Biochemist: A tyrosine on one strand of the target meets the nanobody's framework, CDR2 and CDR3 all at once. That target is the S4 RNA-binding domain of Mesoplasma florum tyrosine--tRNA ligase.

Its sequence is: TSAIDAIVNVNAASSKREAREFINAKAISFNDVAVQDENMLLSEIKTIKNNKIIVKKGKKKYYLLEIK

The starting nanobody is: QVQLQESGGGLVQAGGSLRLSCTTSGRTSSIKIMSWFRQAPGEEREFVGAIELDDGFTYYADSVKGRFTISRDNAKNTFYLQMNSLKTEDTAVYYCAANTSRHNFGVDEQVAYWGQGTQVTVSS

Structural biologist: That is target Y62, numbering each chain sequentially rather than by an antibody scheme. All the structures and mutation effects here are computed, not measured.

Biochemist: In what direction, if any, would H103Y in the nanobody's CDR3 move binding?

Structural biologist: Predicted binding stays about level. Histidine touches target V10 and hydrogen-bonds to the backbone of target N9. Tyrosine instead lies against target L64 and E66, hydrogen-bonding to the latter. The trade seems even, and the start remains the current lead.

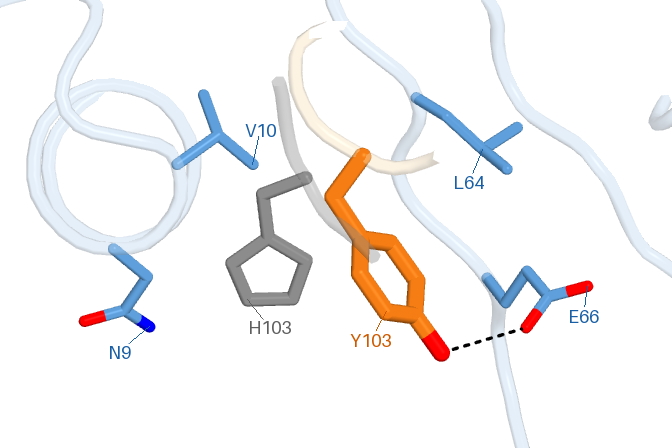
H103Y is shown with the old side chain gray, the new one orange, and target N9, V10, L64 and E66 blue. These views use one predicted model apiece and draw its polar contacts as dashes; the text follows the consensus of the predictions, so the two can differ.

Biochemist: Does Q110F in CDR3 strengthen or weaken the complex?

Structural biologist: Neither, in the prediction. Glutamine hydrogen-bonds to the backbone of target N11, while phenylalanine only grazes that residue, so the bond appears dispensable.

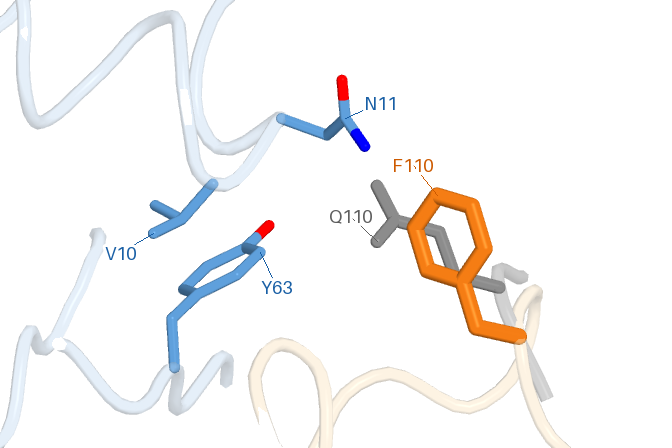
Q110F is shown with target V10, N11 and Y63.

Biochemist: Describe the change in predicted affinity from Y59M in CDR2.

Structural biologist: Predicted affinity holds steady. Tyrosine rests against target I54 and Y62. Methionine keeps only the I54 contact, which may be enough for a flexible hydrophobic side chain.

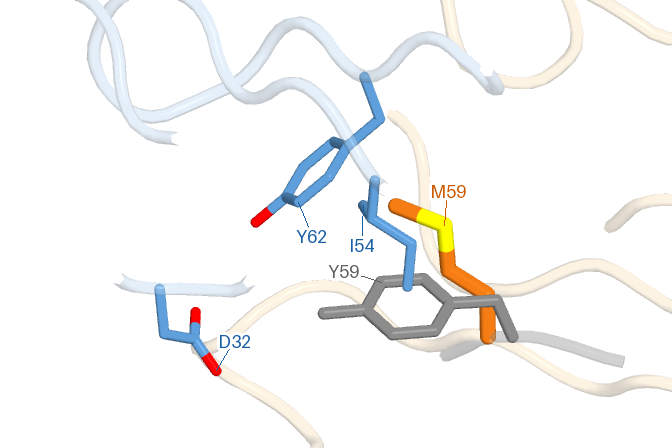
Y59M is shown with target D32, I54 and Y62.

Biochemist: Does D54S in CDR2 leave binding unchanged?

Structural biologist: No, predicted binding goes up, and this becomes the current lead. Neither residue contacts the target consistently, so direct contacts don't explain it, though nanobody F57 now reaches target K49.

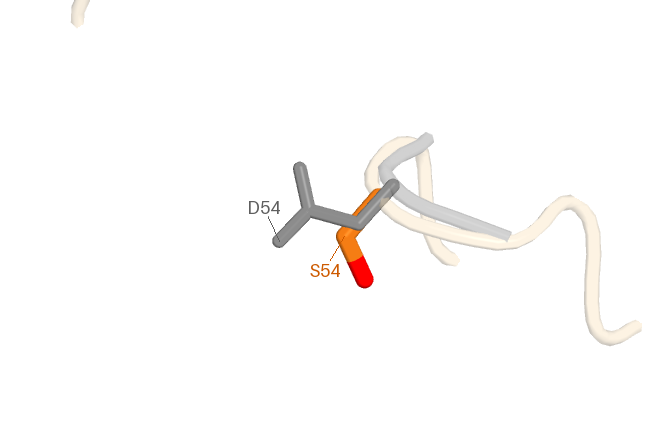
D54S is shown with no target residue close enough to draw.

Biochemist: Suppose I say E52S in CDR2 would impair recognition. True?

Structural biologist: Not true; predicted recognition improves, and the mutation is kept. Glutamate forms a salt bridge with target K52 and touches target L64, but sits near the target's negative E66. Serine merely brushes L64 and E66. Relieving the repulsion may outweigh losing the bridge.

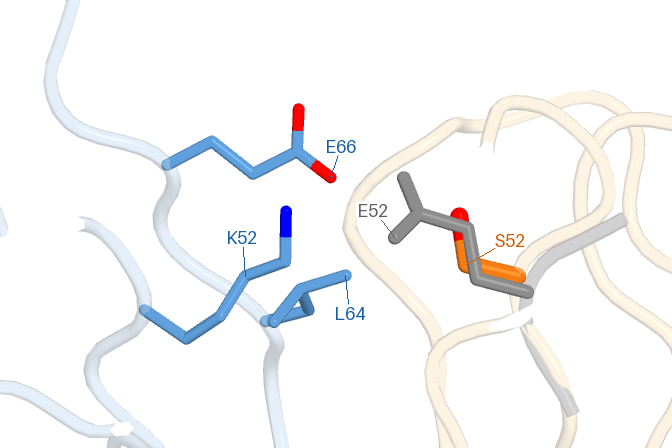
E52S is shown with target K52, L64 and E66.

Biochemist: Which way, if any, would H103F move binding?

Structural biologist: Sharply downward, in the prediction. In the current lead, histidine's side chain hydrogen-bonds to the backbone of target L64. Phenylalanine keeps the main-chain bond to L64 and the contact with target V10, but its ring cannot supply that polar bond, which probably accounts for the drop.

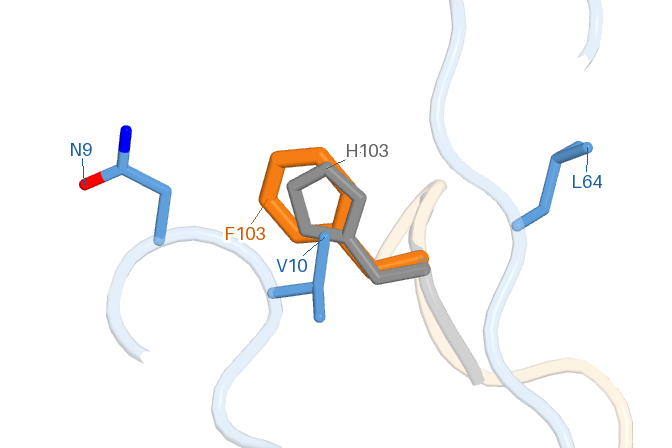
H103F is shown with target N9, V10 and L64.

Biochemist: Does Y59W strengthen or weaken the complex?

Structural biologist: It weakens the modelled complex. Tryptophan stays against target I54 but exchanges target Y62 for L64, and the nanobody shifts position. Since methionine gives up Y62 harmlessly, bulk is the likelier problem.

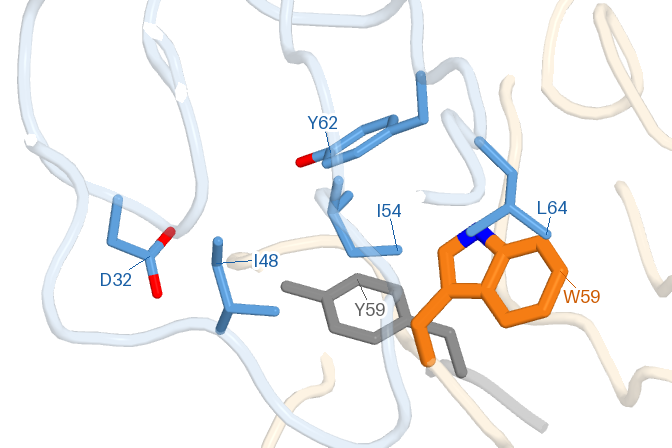
Y59W is shown with target D32, I48, I54, Y62 and L64.

Biochemist: What happens to predicted affinity with V107A in CDR3?

Structural biologist: Predicted affinity rises, and V107A joins the current lead. Valine lies against target K61 and Y63, alanine here against Y63 alone. The smaller side chain may let the loop settle more comfortably along the strand.

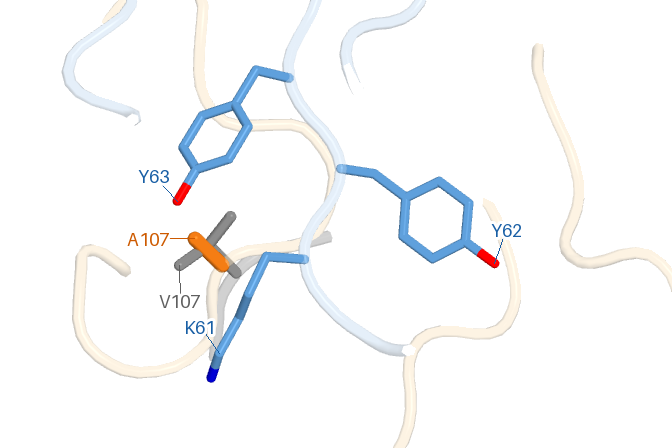
V107A is shown with target K61, Y62 and Y63.

Biochemist: Does G106F, next door, leave binding unchanged?

Structural biologist: No, predicted binding falls steeply. Glycine's backbone hydrogen-bonds to that of target Y62. Phenylalanine touches target Y62 and L64 but loses the bond. The nanobody shifts, and its H103 loses the backbone pairing with L64, suggesting there is no room for the ring.

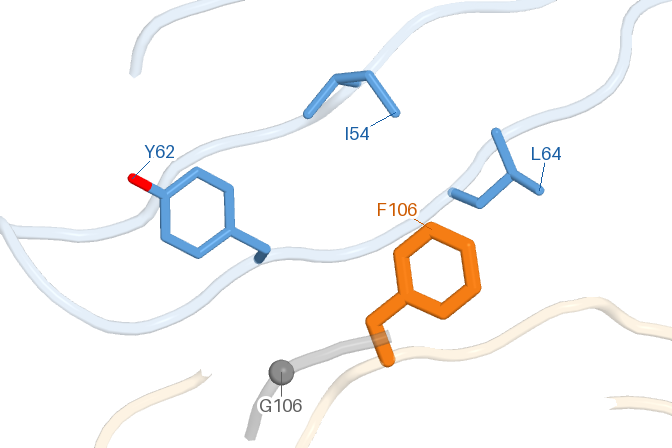
G106F is shown with target I54, Y62 and L64.

Biochemist: F105W in CDR3 would impair recognition. True?

Structural biologist: True, predicted recognition suffers badly. Phenylalanine nestles among target I54, Y62 and L64, with a backbone bond to Y62. Tryptophan retains only the L64 contact and is probably too large for this hydrophobic patch.

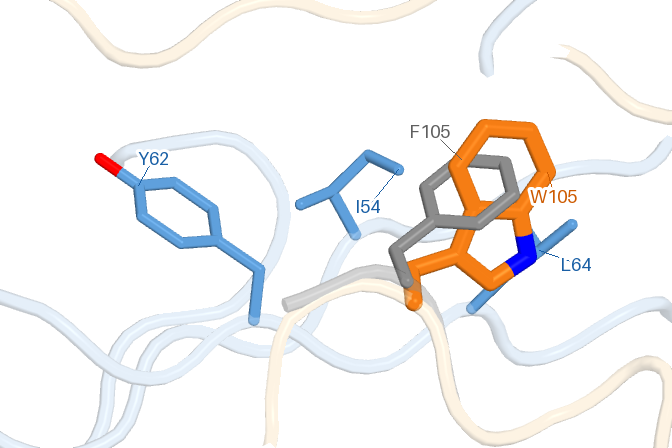
F105W is shown with target I54, Y62 and L64.

Biochemist: In what direction, if any, would E109L in CDR3 move binding?

Structural biologist: Far downward, by the prediction. Glutamate forms a salt bridge with target K61, whereas leucine finds no lasting partner. That charge pair appears important.

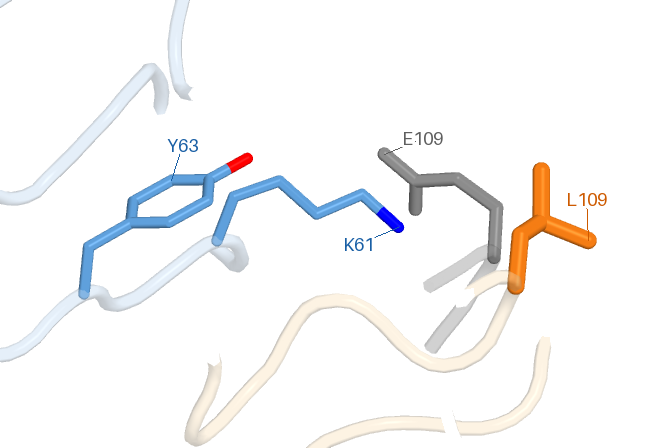
E109L is shown with target K61 and Y63.

Biochemist: Does F105L strengthen or weaken the complex?

Structural biologist: It strengthens the predicted complex and is carried forward. Leucine keeps phenylalanine's backbone bond and contacts with target Y62 and L64, while trading target I54 for Y63. A smaller hydrophobic group may fit this strand better.

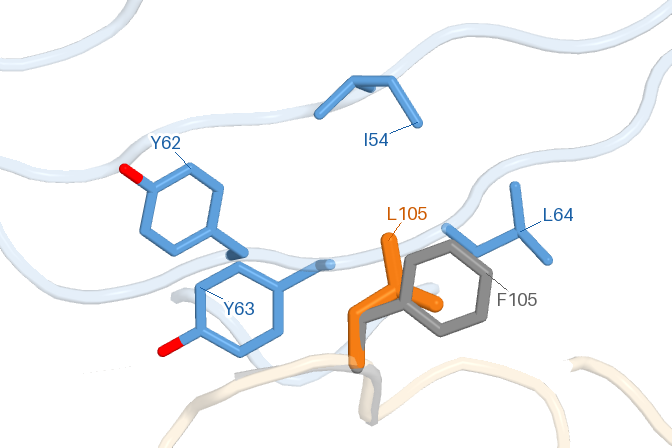
F105L is shown with target I54, Y62, Y63 and L64.

Biochemist: Describe the change in predicted affinity from N104Y in CDR3.

Structural biologist: Predicted affinity falls a long way. Asparagine hardly reaches target Y62, while tyrosine hydrogen-bonds to target N11 and leans on it and target Y63. Those added contacts don't explain the loss; perhaps asparagine supports the loop's shape.

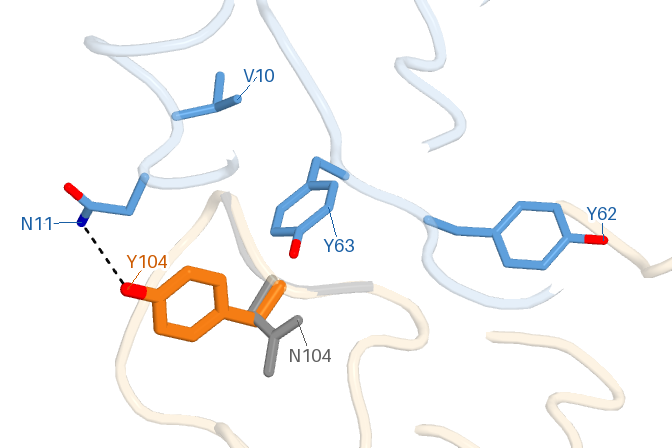
N104Y is shown with target V10, N11, Y62 and Y63.

Biochemist: Does L105I leave binding unchanged?

Structural biologist: No, predicted binding goes down. Isoleucine preserves the backbone bond and the contacts with target Y62 and Y63, but touches target I54 instead of L64. Branching closer to the backbone may suit this spot less well.

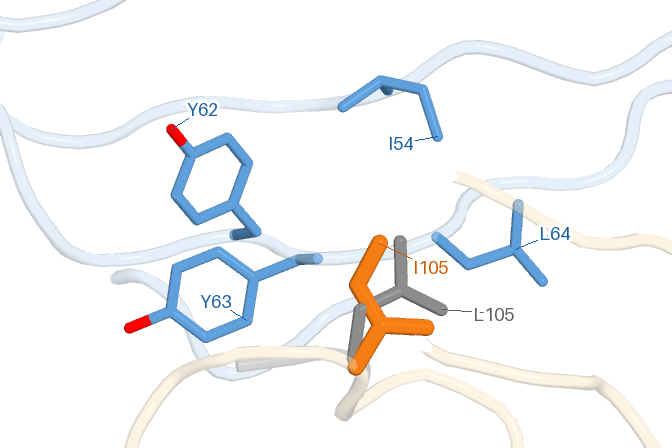
L105I is shown with target I54, Y62, Y63 and L64.

Biochemist: H103Y, now made in the current lead, would impair recognition. True?

Structural biologist: True, predicted recognition is impaired. Tyrosine keeps the contact with target V10 and the main-chain pairing with target L64, but loses histidine's side-chain bond to L64. This time it gains no bond to target E66, which may explain the different outcome.

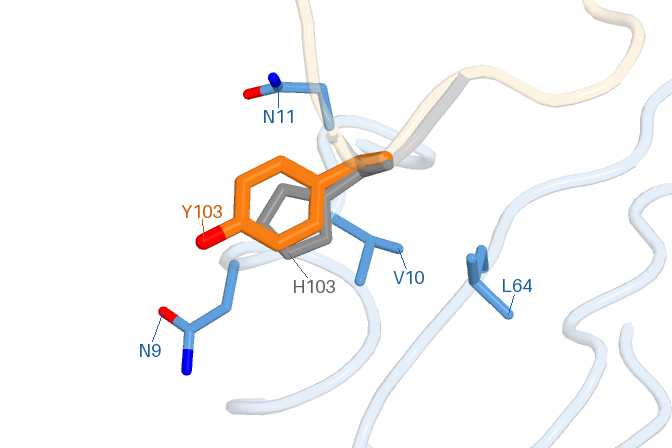
H103Y is shown with target N9, V10, N11 and L64.

Biochemist: Which way, if any, would R102K in CDR3 move binding?

Structural biologist: Predicted binding stays put, so arginine remains. Both side chains are positive and only skim target L64, leaving the interface much the same.

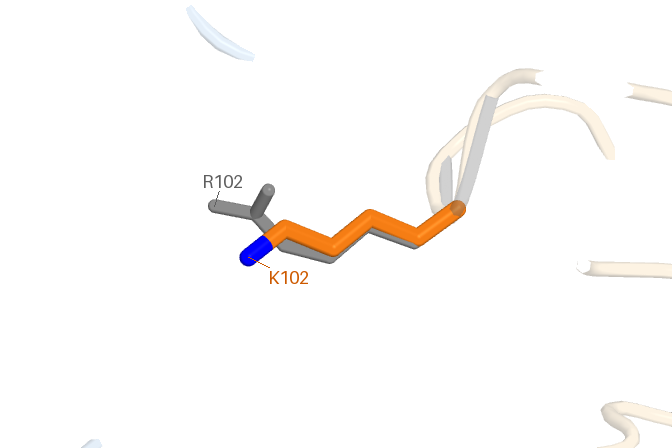
R102K is shown with no target residue close enough to draw.

Biochemist: Does G106V strengthen or weaken the complex?

Structural biologist: It greatly weakens the modelled complex. Valine touches target Y62 and Y63 but, like phenylalanine, forfeits glycine's backbone bond to Y62. Even a modest side chain seems to obstruct the pairing.

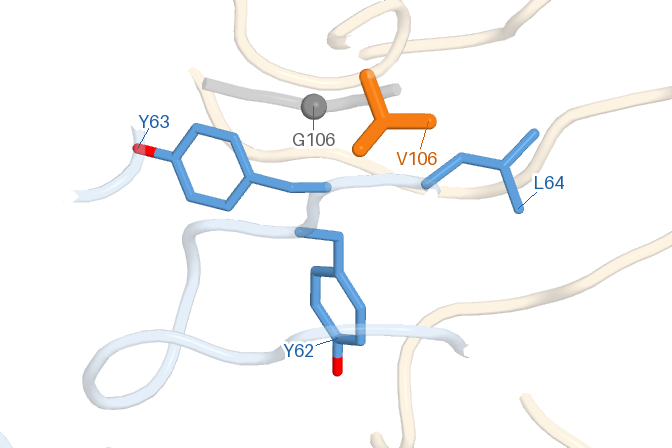
G106V is shown with target Y62, Y63 and L64.

Biochemist: How does predicted affinity respond to Q110H?

Structural biologist: Predicted affinity holds steady, and glutamine stays. Histidine preserves the bond to the backbone of target N11 and adds contact with target N11 and Y63, to no evident benefit.

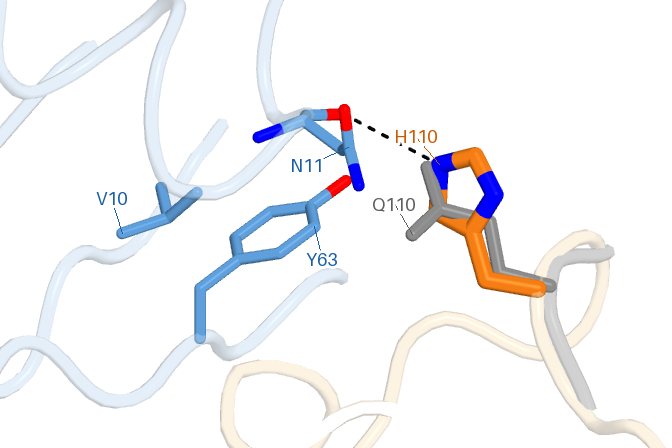
Q110H is shown with target V10, N11 and Y63.

Biochemist: Does H103G leave binding unchanged?

Structural biologist: No, predicted binding drops sharply. The main-chain bond to target L64 survives, but histidine's side-chain bond and its contact with target V10 vanish. Backbone pairing alone appears insufficient here.

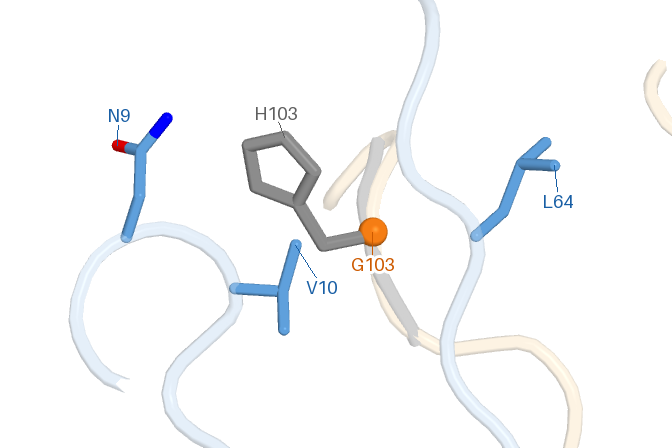
H103G is shown with target N9, V10 and L64.

Biochemist: Which variant ranks highest overall?

Structural biologist: E52S/D54S/F105L/V107A, which is predicted to bind far better than the start and has a confidently modelled interface.

Its sequence is: QVQLQESGGGLVQAGGSLRLSCTTSGRTSSIKIMSWFRQAPGEEREFVGAISLSDGFTYYADSVKGRFTISRDNAKNTFYLQMNSLKTEDTAVYYCAANTSRHNLGADEQVAYWGQGTQVTVSS

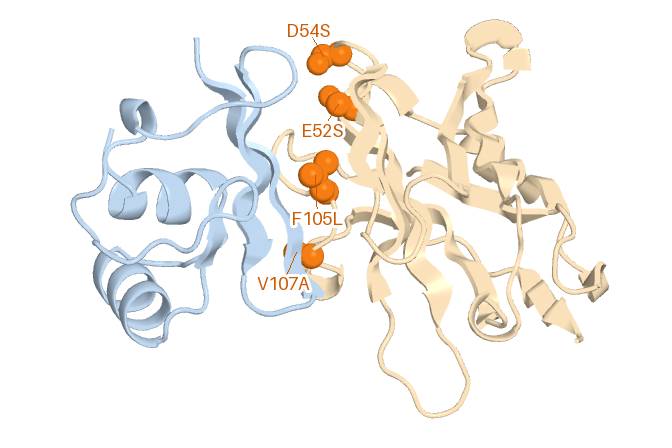
The whole final complex is shown with the target pale blue, the nanobody pale orange and the side chains of E52S/D54S/F105L/V107A as orange spheres.

Biochemist: So what does this target want from a binder?

Structural biologist: The predictions favor a CDR3 whose backbone pairs with target Y62 and L64. In the nanobody, that means histidine at 103 for its additional hydrogen bond, leucine at 105, glycine at 106 and a small alanine at 107. Nanobody E109, alongside D108, supplies negative charge opposite target K61. The nanobody's aromatic F47, F57 and Y59 cover the hydrophobic patch around target I54, Y62 and L64, and serine is preferred to an acidic residue at CDR2 positions 52 and 54.

Nanobody positions 102 and 110 tolerate the substitutions examined. The predictions argue against tryptophan at 59 or 105, isoleucine at 105, tyrosine at 104, added bulk at 106, and giving up either the side-chain hydrogen bond at 103 or the salt bridge at 109.